Fitting a helical minibinder to a saposin domain

The saposin B-type domain of sphingomyelin phosphodiesterase 2 from Caenorhabditis elegans poses a problem of shape. Its site is lined with aliphatic and aromatic side chains, interspersed with acidic and polar ones. Nonpolar groups offer little directional bonding, so a partner must match their contours without stranding charges away from water. The partner here is a 69-residue minibinder with three helices.

Target sequence: RKMSCLFCTFAVDGVQALIAQNSTDNEIAAFLVNLCDLFDVEQPHVCKNIIYAFKDEVVFVLERSVFTPEEICGAFIANCGHSD

Starting binder: NENENALILVIASIIEPGIKEIIKKNKGLSKGEIEKIEEVLKELQDLKDNPSEVDDKFIKKVREVFDIV

The predicted pose of the binder on its target:
Amino acid sequence: RKMSCLFCTFAVDGVQALIAQNSTDNEIAAFLVNLCDLFDVEQPHVCKNIIYAFKDEVVFVLERSVFTPEEICGAFIANCGHSD
Amino acid sequence: NENENALILVIASIIEPGIKEIIKKNKGLSKGEIEKIEEVLKELQDLKDNPSEVDDKFIKKVREVFDIV
Repeated sequence: RKMSCLFCTFAVDGVQALIAQNSTDNEIAAFLVNLCDLFDVEQPHVCKNIIYAFKDEVVFVLERSVFTPEEICGAFIANCGHSD
Repeated sequence: NENENALILVIASIIEPGIKEIIKKNKGLSKGEIEKIEEVLKELQDLKDNPSEVDDKFIKKVREVFDIV
């Protein structure tokens, strides 16, 4: 199953693109929050709370890293680093 | 549920390298701060096997690590 890999790489790629466009932290958080709805999660408020809890930390890391979506996602999700 | 697990893994995949960078850049960390950081890193690795175990306590610990910076 590749759903978690697709979600991860899509999310990371989207955030990196928003950072390149000089988007604010709140705009980046809004993108990730919309993914909770896009993926039709069982409890959207839990999904969104996790994103709001970590929005600053996620942006902080991704602004300063040069990691690809595959490198980031492959650390935690099997088969993600080569299924792109 | 599976999609919620995927989100948790996305967050963990981003947060773990960030915490490792904090350690590299902050030479003045106390031993207590390092122990908190190492605890969070271990819990992040445990999430690979059990992503549904994230809770408010874990979220607070991660935030405390990033507050060190």

All structures and binding changes described here are computed predictions, not experimental observations.

At the start, the binder's first helix supplies most of the contacts, the second meets target F76, and the third lies along target A53 to V61. Each step makes one or more swaps in the working design, the best binder so far. Swaps always name binder residues.

Step 1. K48V replaces a second-helix lysine that rests against target F76 and hydrogen-bonds to the backbone of target A75. Given this swap, the variant is expected to bind about as well as the working design, which stays unchanged. Valine keeps the F76 contact but cannot make the hydrogen bond. That bond may be worth little, or a new salt bridge from binder E4 to target R1 may offset its loss.

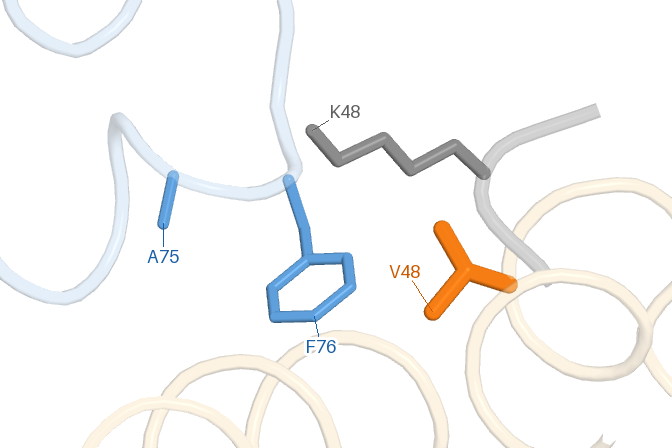
K48V beside target A75 and F76, with the old side chain gray, the new one orange and target residues blue. In every panel, a dashed line is a polar contact in that particular model; the text follows the consensus of the predictions, so the two can differ.

Step 2. E2D shortens an acidic residue in the binder's N-terminal loop that has no lasting contact with the target. The prediction for E2D is a neutral change, and it is not kept. Aspartate only grazes target S4, and retaining the same charge at so peripheral a position probably alters little.

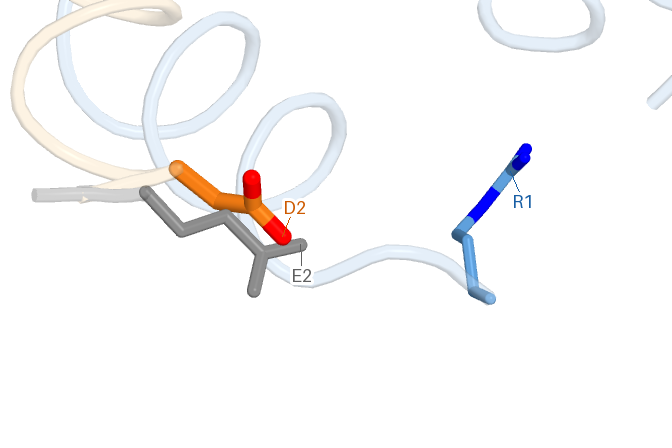
E2D, shown with target R1.

Step 3. Q45K changes a second-helix glutamine that brushes target F76, while S52R changes a serine, free of steady contact, in the following loop. The binder bearing both is predicted to slightly outperform the working design, and replaces it. K45 has no stable partner, R52 lightly touches target V46 and I50, and binder L7 gains target L32 and C36. Added positive charge may suit this acidic target, but the step does not separate the swaps.

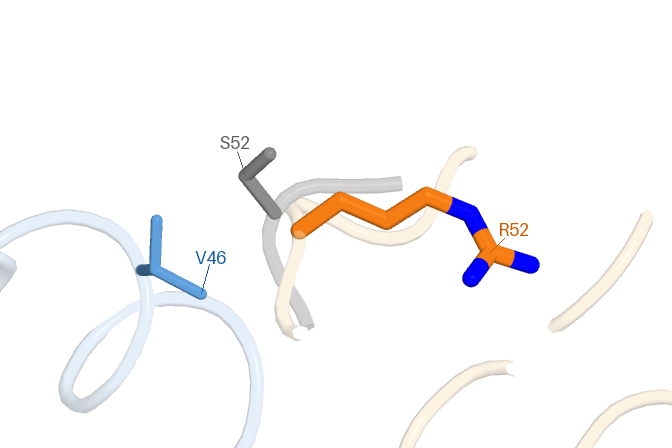
S52R near target V46, with the old binder superposed on the new pose.

Step 4. K48V is tried on this new background, where the lysine no longer holds a steady contact. The variant is expected to surpass the working design in binding, and is carried forward. Valine has no steady contact either, so local interactions do not explain the gain. Binder V10, A12 and S13 now meet target A11, F76 and I72 respectively, suggesting a better-seated first helix. Set beside step 1, the result shows that a swap's predicted value depends on its background.

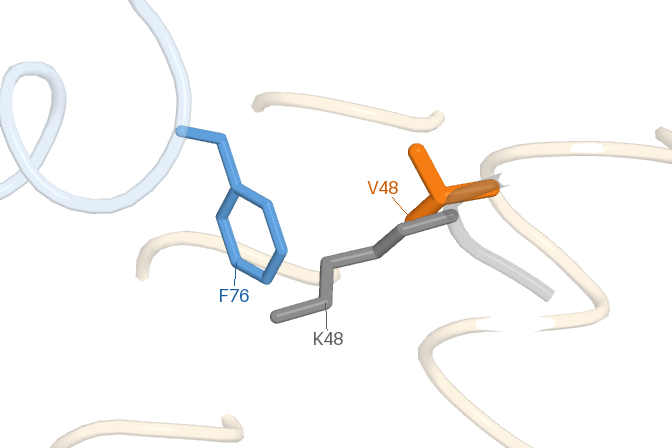
K48V, shown with target F76.

Step 5. K27P puts proline in the loop between the binder's first two helices, where lysine does not engage the target. The computed result is a neutral change, and lysine stays. Proline makes no contact either. It restricts the backbone, but any stiffening this far from the site appears to bring no advantage.

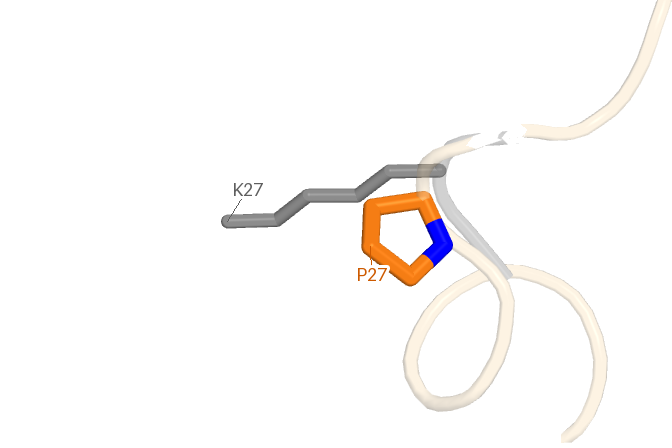
K27P, with no target residue close enough to draw.

Step 6. R52S restores the original serine, removing an arginine that skims target V46 and I50. The binder bearing it is predicted to underperform the working design by a wide margin, so arginine stays. The variant cannot be placed on the target with confidence, and no new contacts can be assigned. This isolated reversal shows that R52 matters more here than its light contacts suggest, perhaps through its charge or the conformation of its loop.

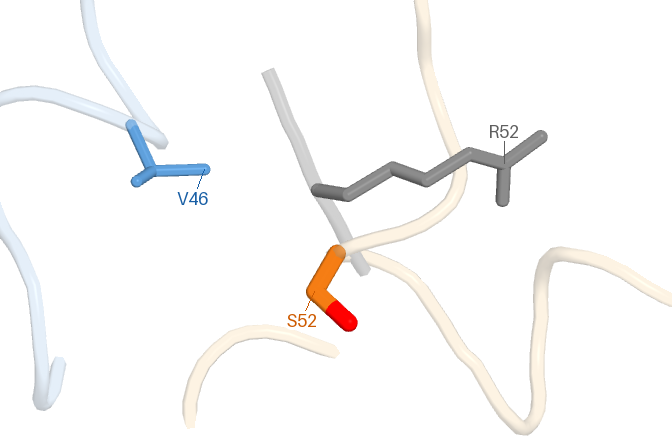
R52S, shown with target V46.

Step 7. P17E replaces a first-helix proline in glancing contact with target A75. Given P17E, the variant is expected to bind better than the working design, and takes its place. Glutamate lies against target F67, while binder L7 gains target F39 and binder I59 gains target F54. Proline lacks the amide hydrogen used in helical hydrogen bonding, so the benefit plausibly comes from a more regular helix and a longer reach, with no need for the charge.

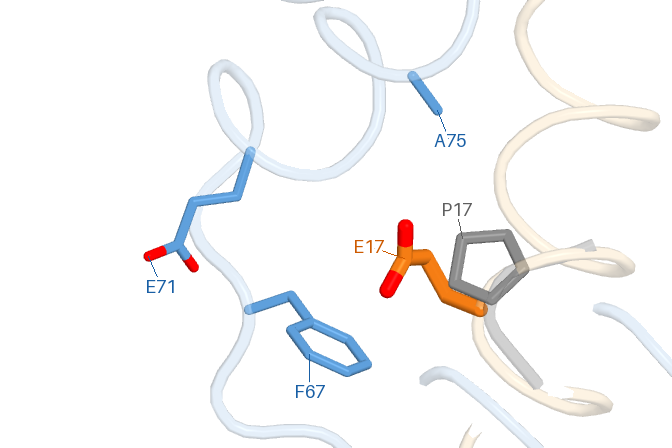
P17E among target F67, E71 and A75.

Step 8. I8L, I14L and R52S are made together. In the first helix, I8 touches target I50, and I14 sits among target V58, V61, L62 and I72; loop residue R52 grazes target V46 and I50. The prediction is a large setback, and none is kept. The binder shifts on the target, and L8 and S52 have no steady contacts, although L14 retains its predecessor's partners. Since R52S alone is very damaging, neither leucine can be blamed separately.

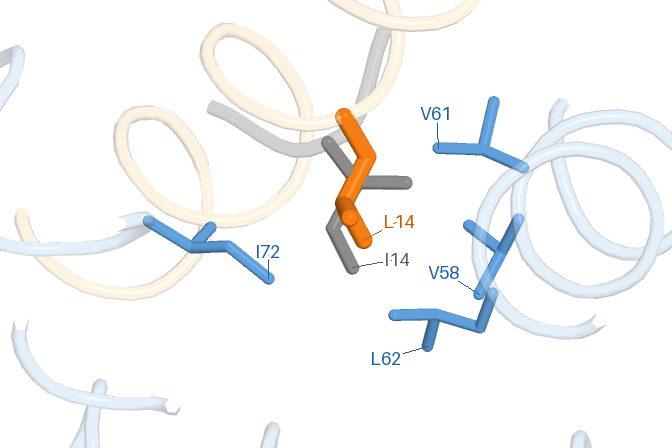
I14L among target V58, V61, L62 and I72.

Step 9. R52S and E53K alter neighboring loop residues, the arginine brushing target V46 and I50 and the glutamate resting on target H45, V46 and N49. The binder bearing this pair is predicted to underperform the working design, and is set aside. S52 lightly touches target Q43 and V46, and K53 loses the glutamate's contacts. The setback is milder than with R52S alone, possibly because lysine returns positive charge to the loop.

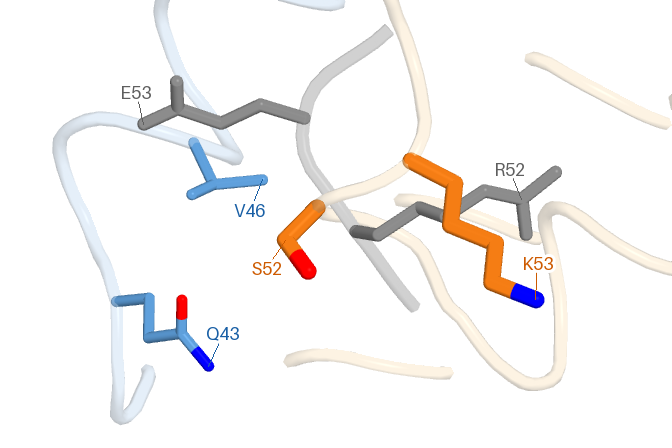
E53K and R52S near target Q43 and V46, with the old binder superposed on the new pose.

Step 10. N1S changes the binder's first residue, which has no settled partner on the target. Given N1S, the variant is expected to roughly equal the working design in binding, and asparagine is retained. Serine is just as unengaged, as one might anticipate for a small polar residue at a probably mobile chain end.

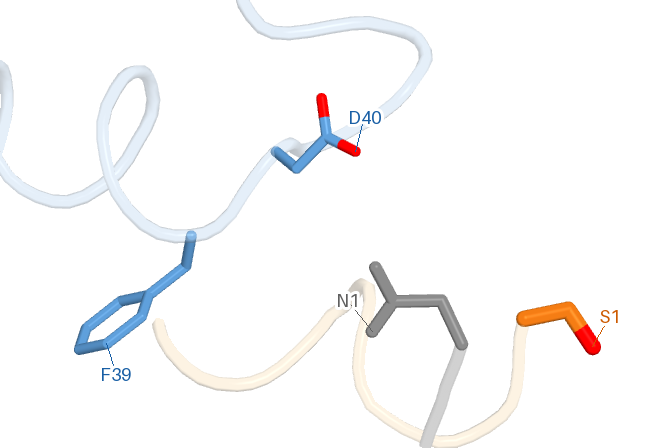
N1S, shown with target F39 and D40.

Step 11. N3I removes a loop asparagine that hydrogen-bonds to the backbone of target F39, and L7V shortens a first-helix leucine lodged against target L35, C36, F39 and C47. The modelled outcome is a neutral change, and neither is adopted. I3 makes nonpolar contact with target F39 and V41, while V7 meets target F7, C47 and I51. The new contacts may simply balance those surrendered.

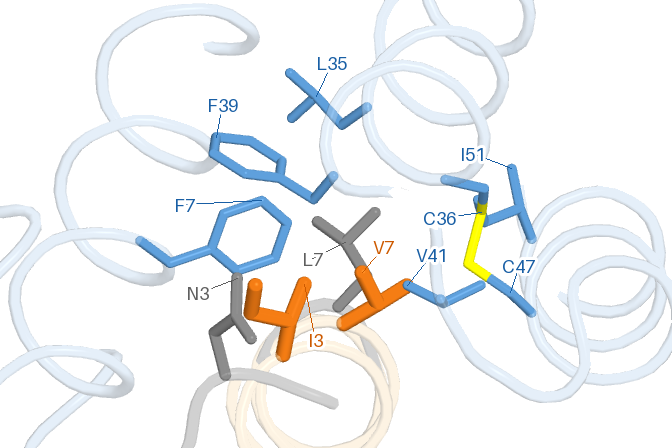
L7V and N3I with target F7, L35, C36, F39, V41, C47 and I51.

Step 12. E53P replaces the loop glutamate lying against target H45, V46 and N49. The binder bearing it is predicted to perform like the working design, which is retained. Of those partners, proline keeps only V46. Neither the acidic group nor the other contacts seem essential, unless a stiffer loop compensates for them.

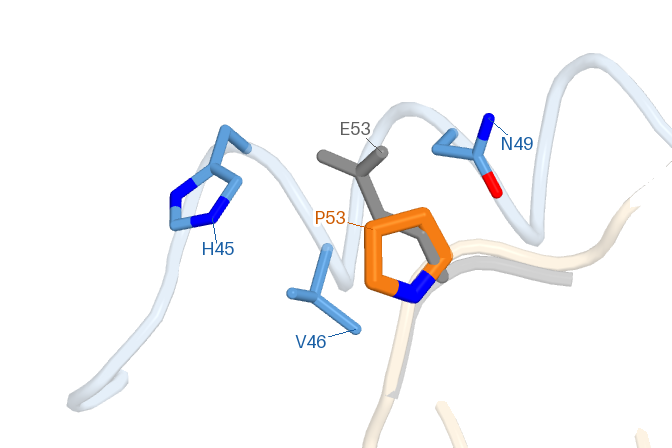
E53P beside target H45, V46 and N49.

Step 13. I59Y and F66N alter the third helix, where I59 contacts target A53 and F54, and F66 covers target E57, F60 and V61. Given these swaps, the variant is expected to fall far short of the working design in binding, and is dropped. No reliable bound arrangement emerges. Tyrosine may crowd the space that isoleucine fills, and a small polar asparagine is a poor substitute for a phenyl ring; either or both could be responsible.

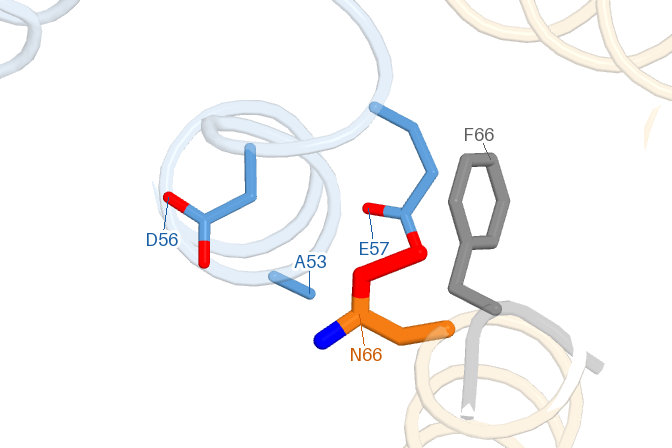
F66N with target A53, D56 and E57, the old binder superposed on the new pose.

Step 14. E17V replaces the first-helix glutamate next to target F67, and V69A trims the binder's C-terminal residue, which has no steady contact. The prediction for the pair is an improvement, and both are carried forward. V17 reaches target I72 as well as F67, while A69 just brushes target F60. A hydrocarbon side chain probably suits the F67 and I72 patch better than a carboxylate does, though V69A may share the credit.

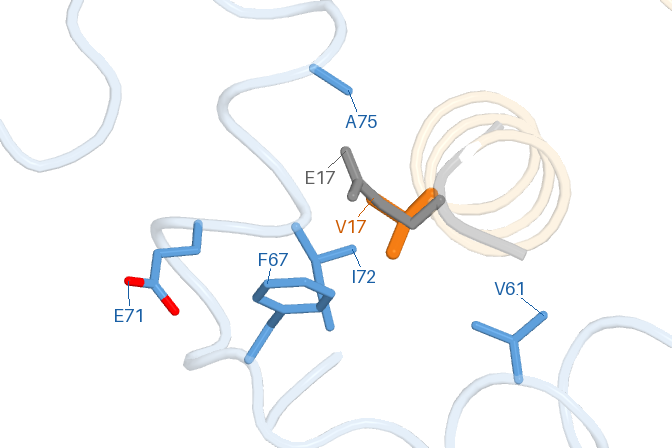
E17V among target V61, F67, E71, I72 and A75.

Step 15. N3F and E53Q change two loops, where N3 now touches target F7 and F39, and E53 touches target V46 and N49. The binder bearing both is predicted to perform much like the working design, and is not kept. F3 has the same partners as asparagine, and Q53 adds target H45. The aromatic ring apparently finds little more to bury, and the acid at binder position 53 again looks dispensable.

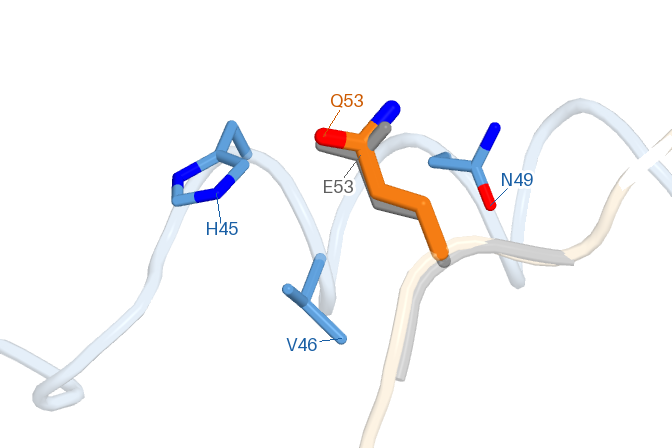
E53Q beside target H45, V46 and N49.

Step 16. V10M, V17L and E21F all lie in the first helix. V10 contacts target C8 and A11, V17 contacts target F67 and I72, and E21 also meets target F67. The computed result is a slight improvement, and all three enter the working design. M10 extends its contacts to target V12 and L32, L17 keeps valine's partners, and F21 has no steady contact. Binder S13 gains a hydrogen bond to the backbone of target I72. Flexible methionine plausibly fills space that valine leaves empty, but its contribution is not isolated.

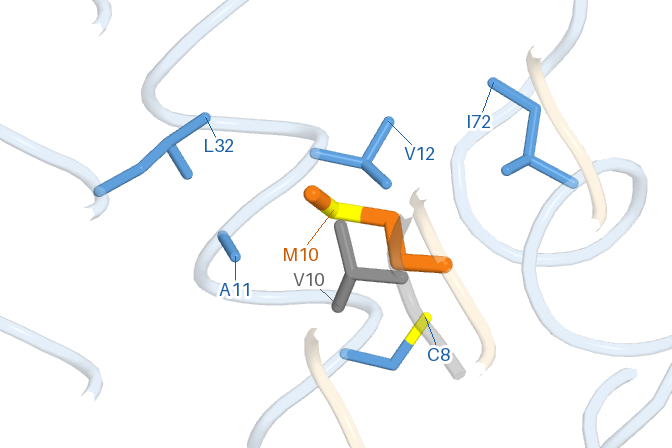
V10M among target C8, A11, V12, L32 and I72.

Step 17. L7V, now alone, shortens the leucine that sits against target L35, C36, F39 and C47 and whose backbone hydrogen-bonds to target D40. Given this swap, the variant is expected to bind less well than the working design, so leucine stays. Valine meets target F7, C47 and I51, giving up the other partners and the hydrogen bond. Leucine's reach seems useful; in step 11, N3I or the different background may have masked its loss.

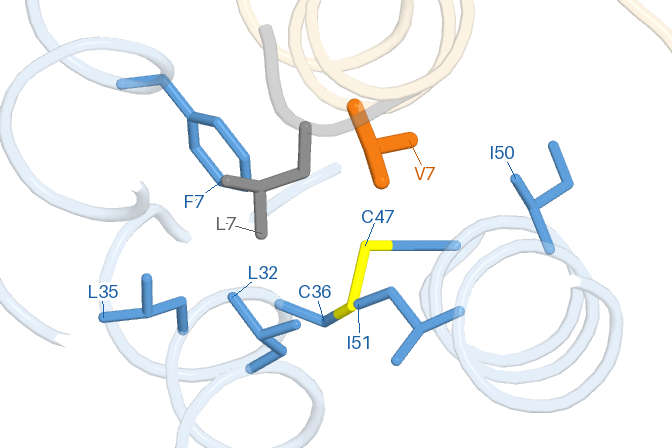
L7V among target F7, L32, L35, C36, C47, I50 and I51.

Step 18. E4L replaces a glutamate in the N-terminal loop that only skims target S4 and E42. The prediction is a setback, and glutamate is retained. Leucine settles against target V41, Q43, V46 and C47, but binder A6 loses target F7, and binder L7 loses target L35 and C36. The new nonpolar patch may draw the start of the first helix away from a better position.

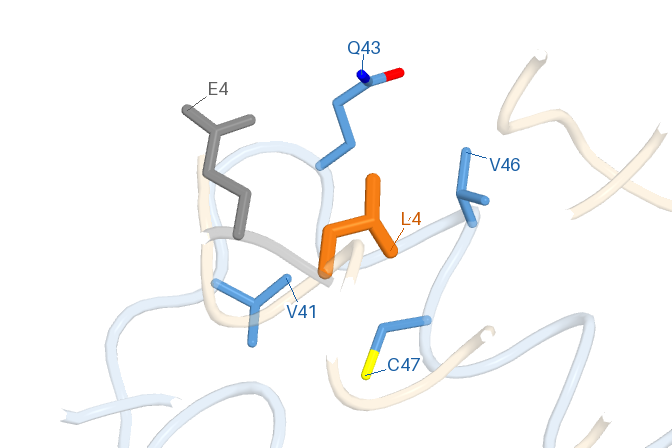
E4L with target V41, Q43, V46 and C47, the old binder superposed on the new pose.

Step 19. E16K reverses the charge of a first-helix residue in marginal contact with target F76. The binder bearing it is predicted to match the working design, and is not adopted. Lysine lies more fully against F76, but binder S13 loses its contact with that residue, so the changes may cancel. Extra positive charge evidently does not help everywhere.

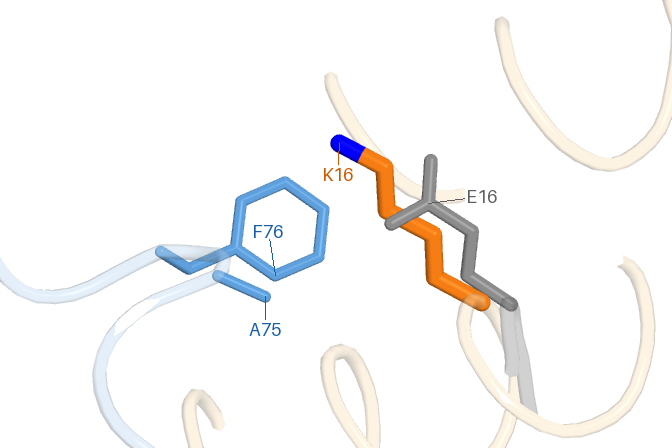
E16K beside target A75 and F76.

The best design overall is that of step 16, which is predicted to bind far better than the starting binder and has a confidently modelled interface. Relative to the start, it carries V10M, P17L, E21F, Q45K, K48V, S52R and V69A.

Final binder: NENENALILMIASIIELGIKFIIKKNKGLSKGEIEKIEEVLKELKDLVDNPREVDDKFIKKVREVFDIA

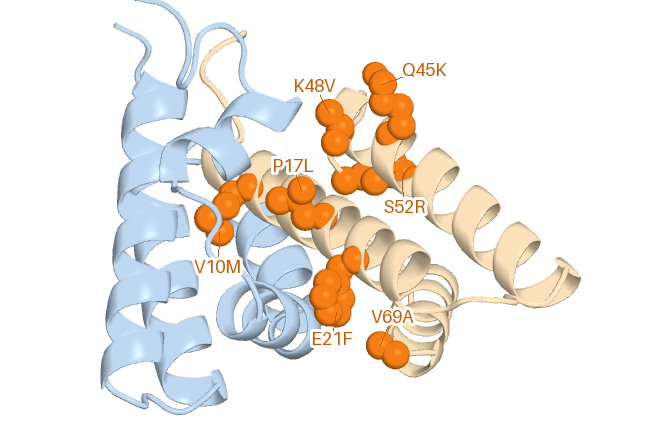
The final complex, with the target pale blue, the binder pale orange and side chains that differ from the start as orange spheres.

For this target, the predictions favor a long nonpolar face on the binder's first helix. Leucine suits position 7, against target L35, C36, F39 and C47. Isoleucines at binder positions 8, 11, 14 and 15 cover the target's nonpolar residues from V46 to L62, while binder L9, A12 and S13 meet target F76. The best design also has methionine at 10, reaching target V12 and L32, and an aliphatic residue in place of proline at 17, against target F67 and I72, although both choices arrive alongside other swaps.

Elsewhere in the binder, the predictions favor valine at 48 once K45 and R52 are present, and arginine at 52 despite its sparse contacts. They also favor retaining the third helix's nonpolar face, with I59 on target A53 and F54, and F66 on target F60 and V61, beside a salt bridge from binder R63 to target E57. The swaps tried at binder positions 1, 2, 16 and 27 make little difference, and position 53 tolerates loss of its acid. The predictions argue against returning 52 to serine, shortening L7 on its own, combining I59Y with F66N, and placing leucine at 4, where new contacts come at the expense of those made by the first helix.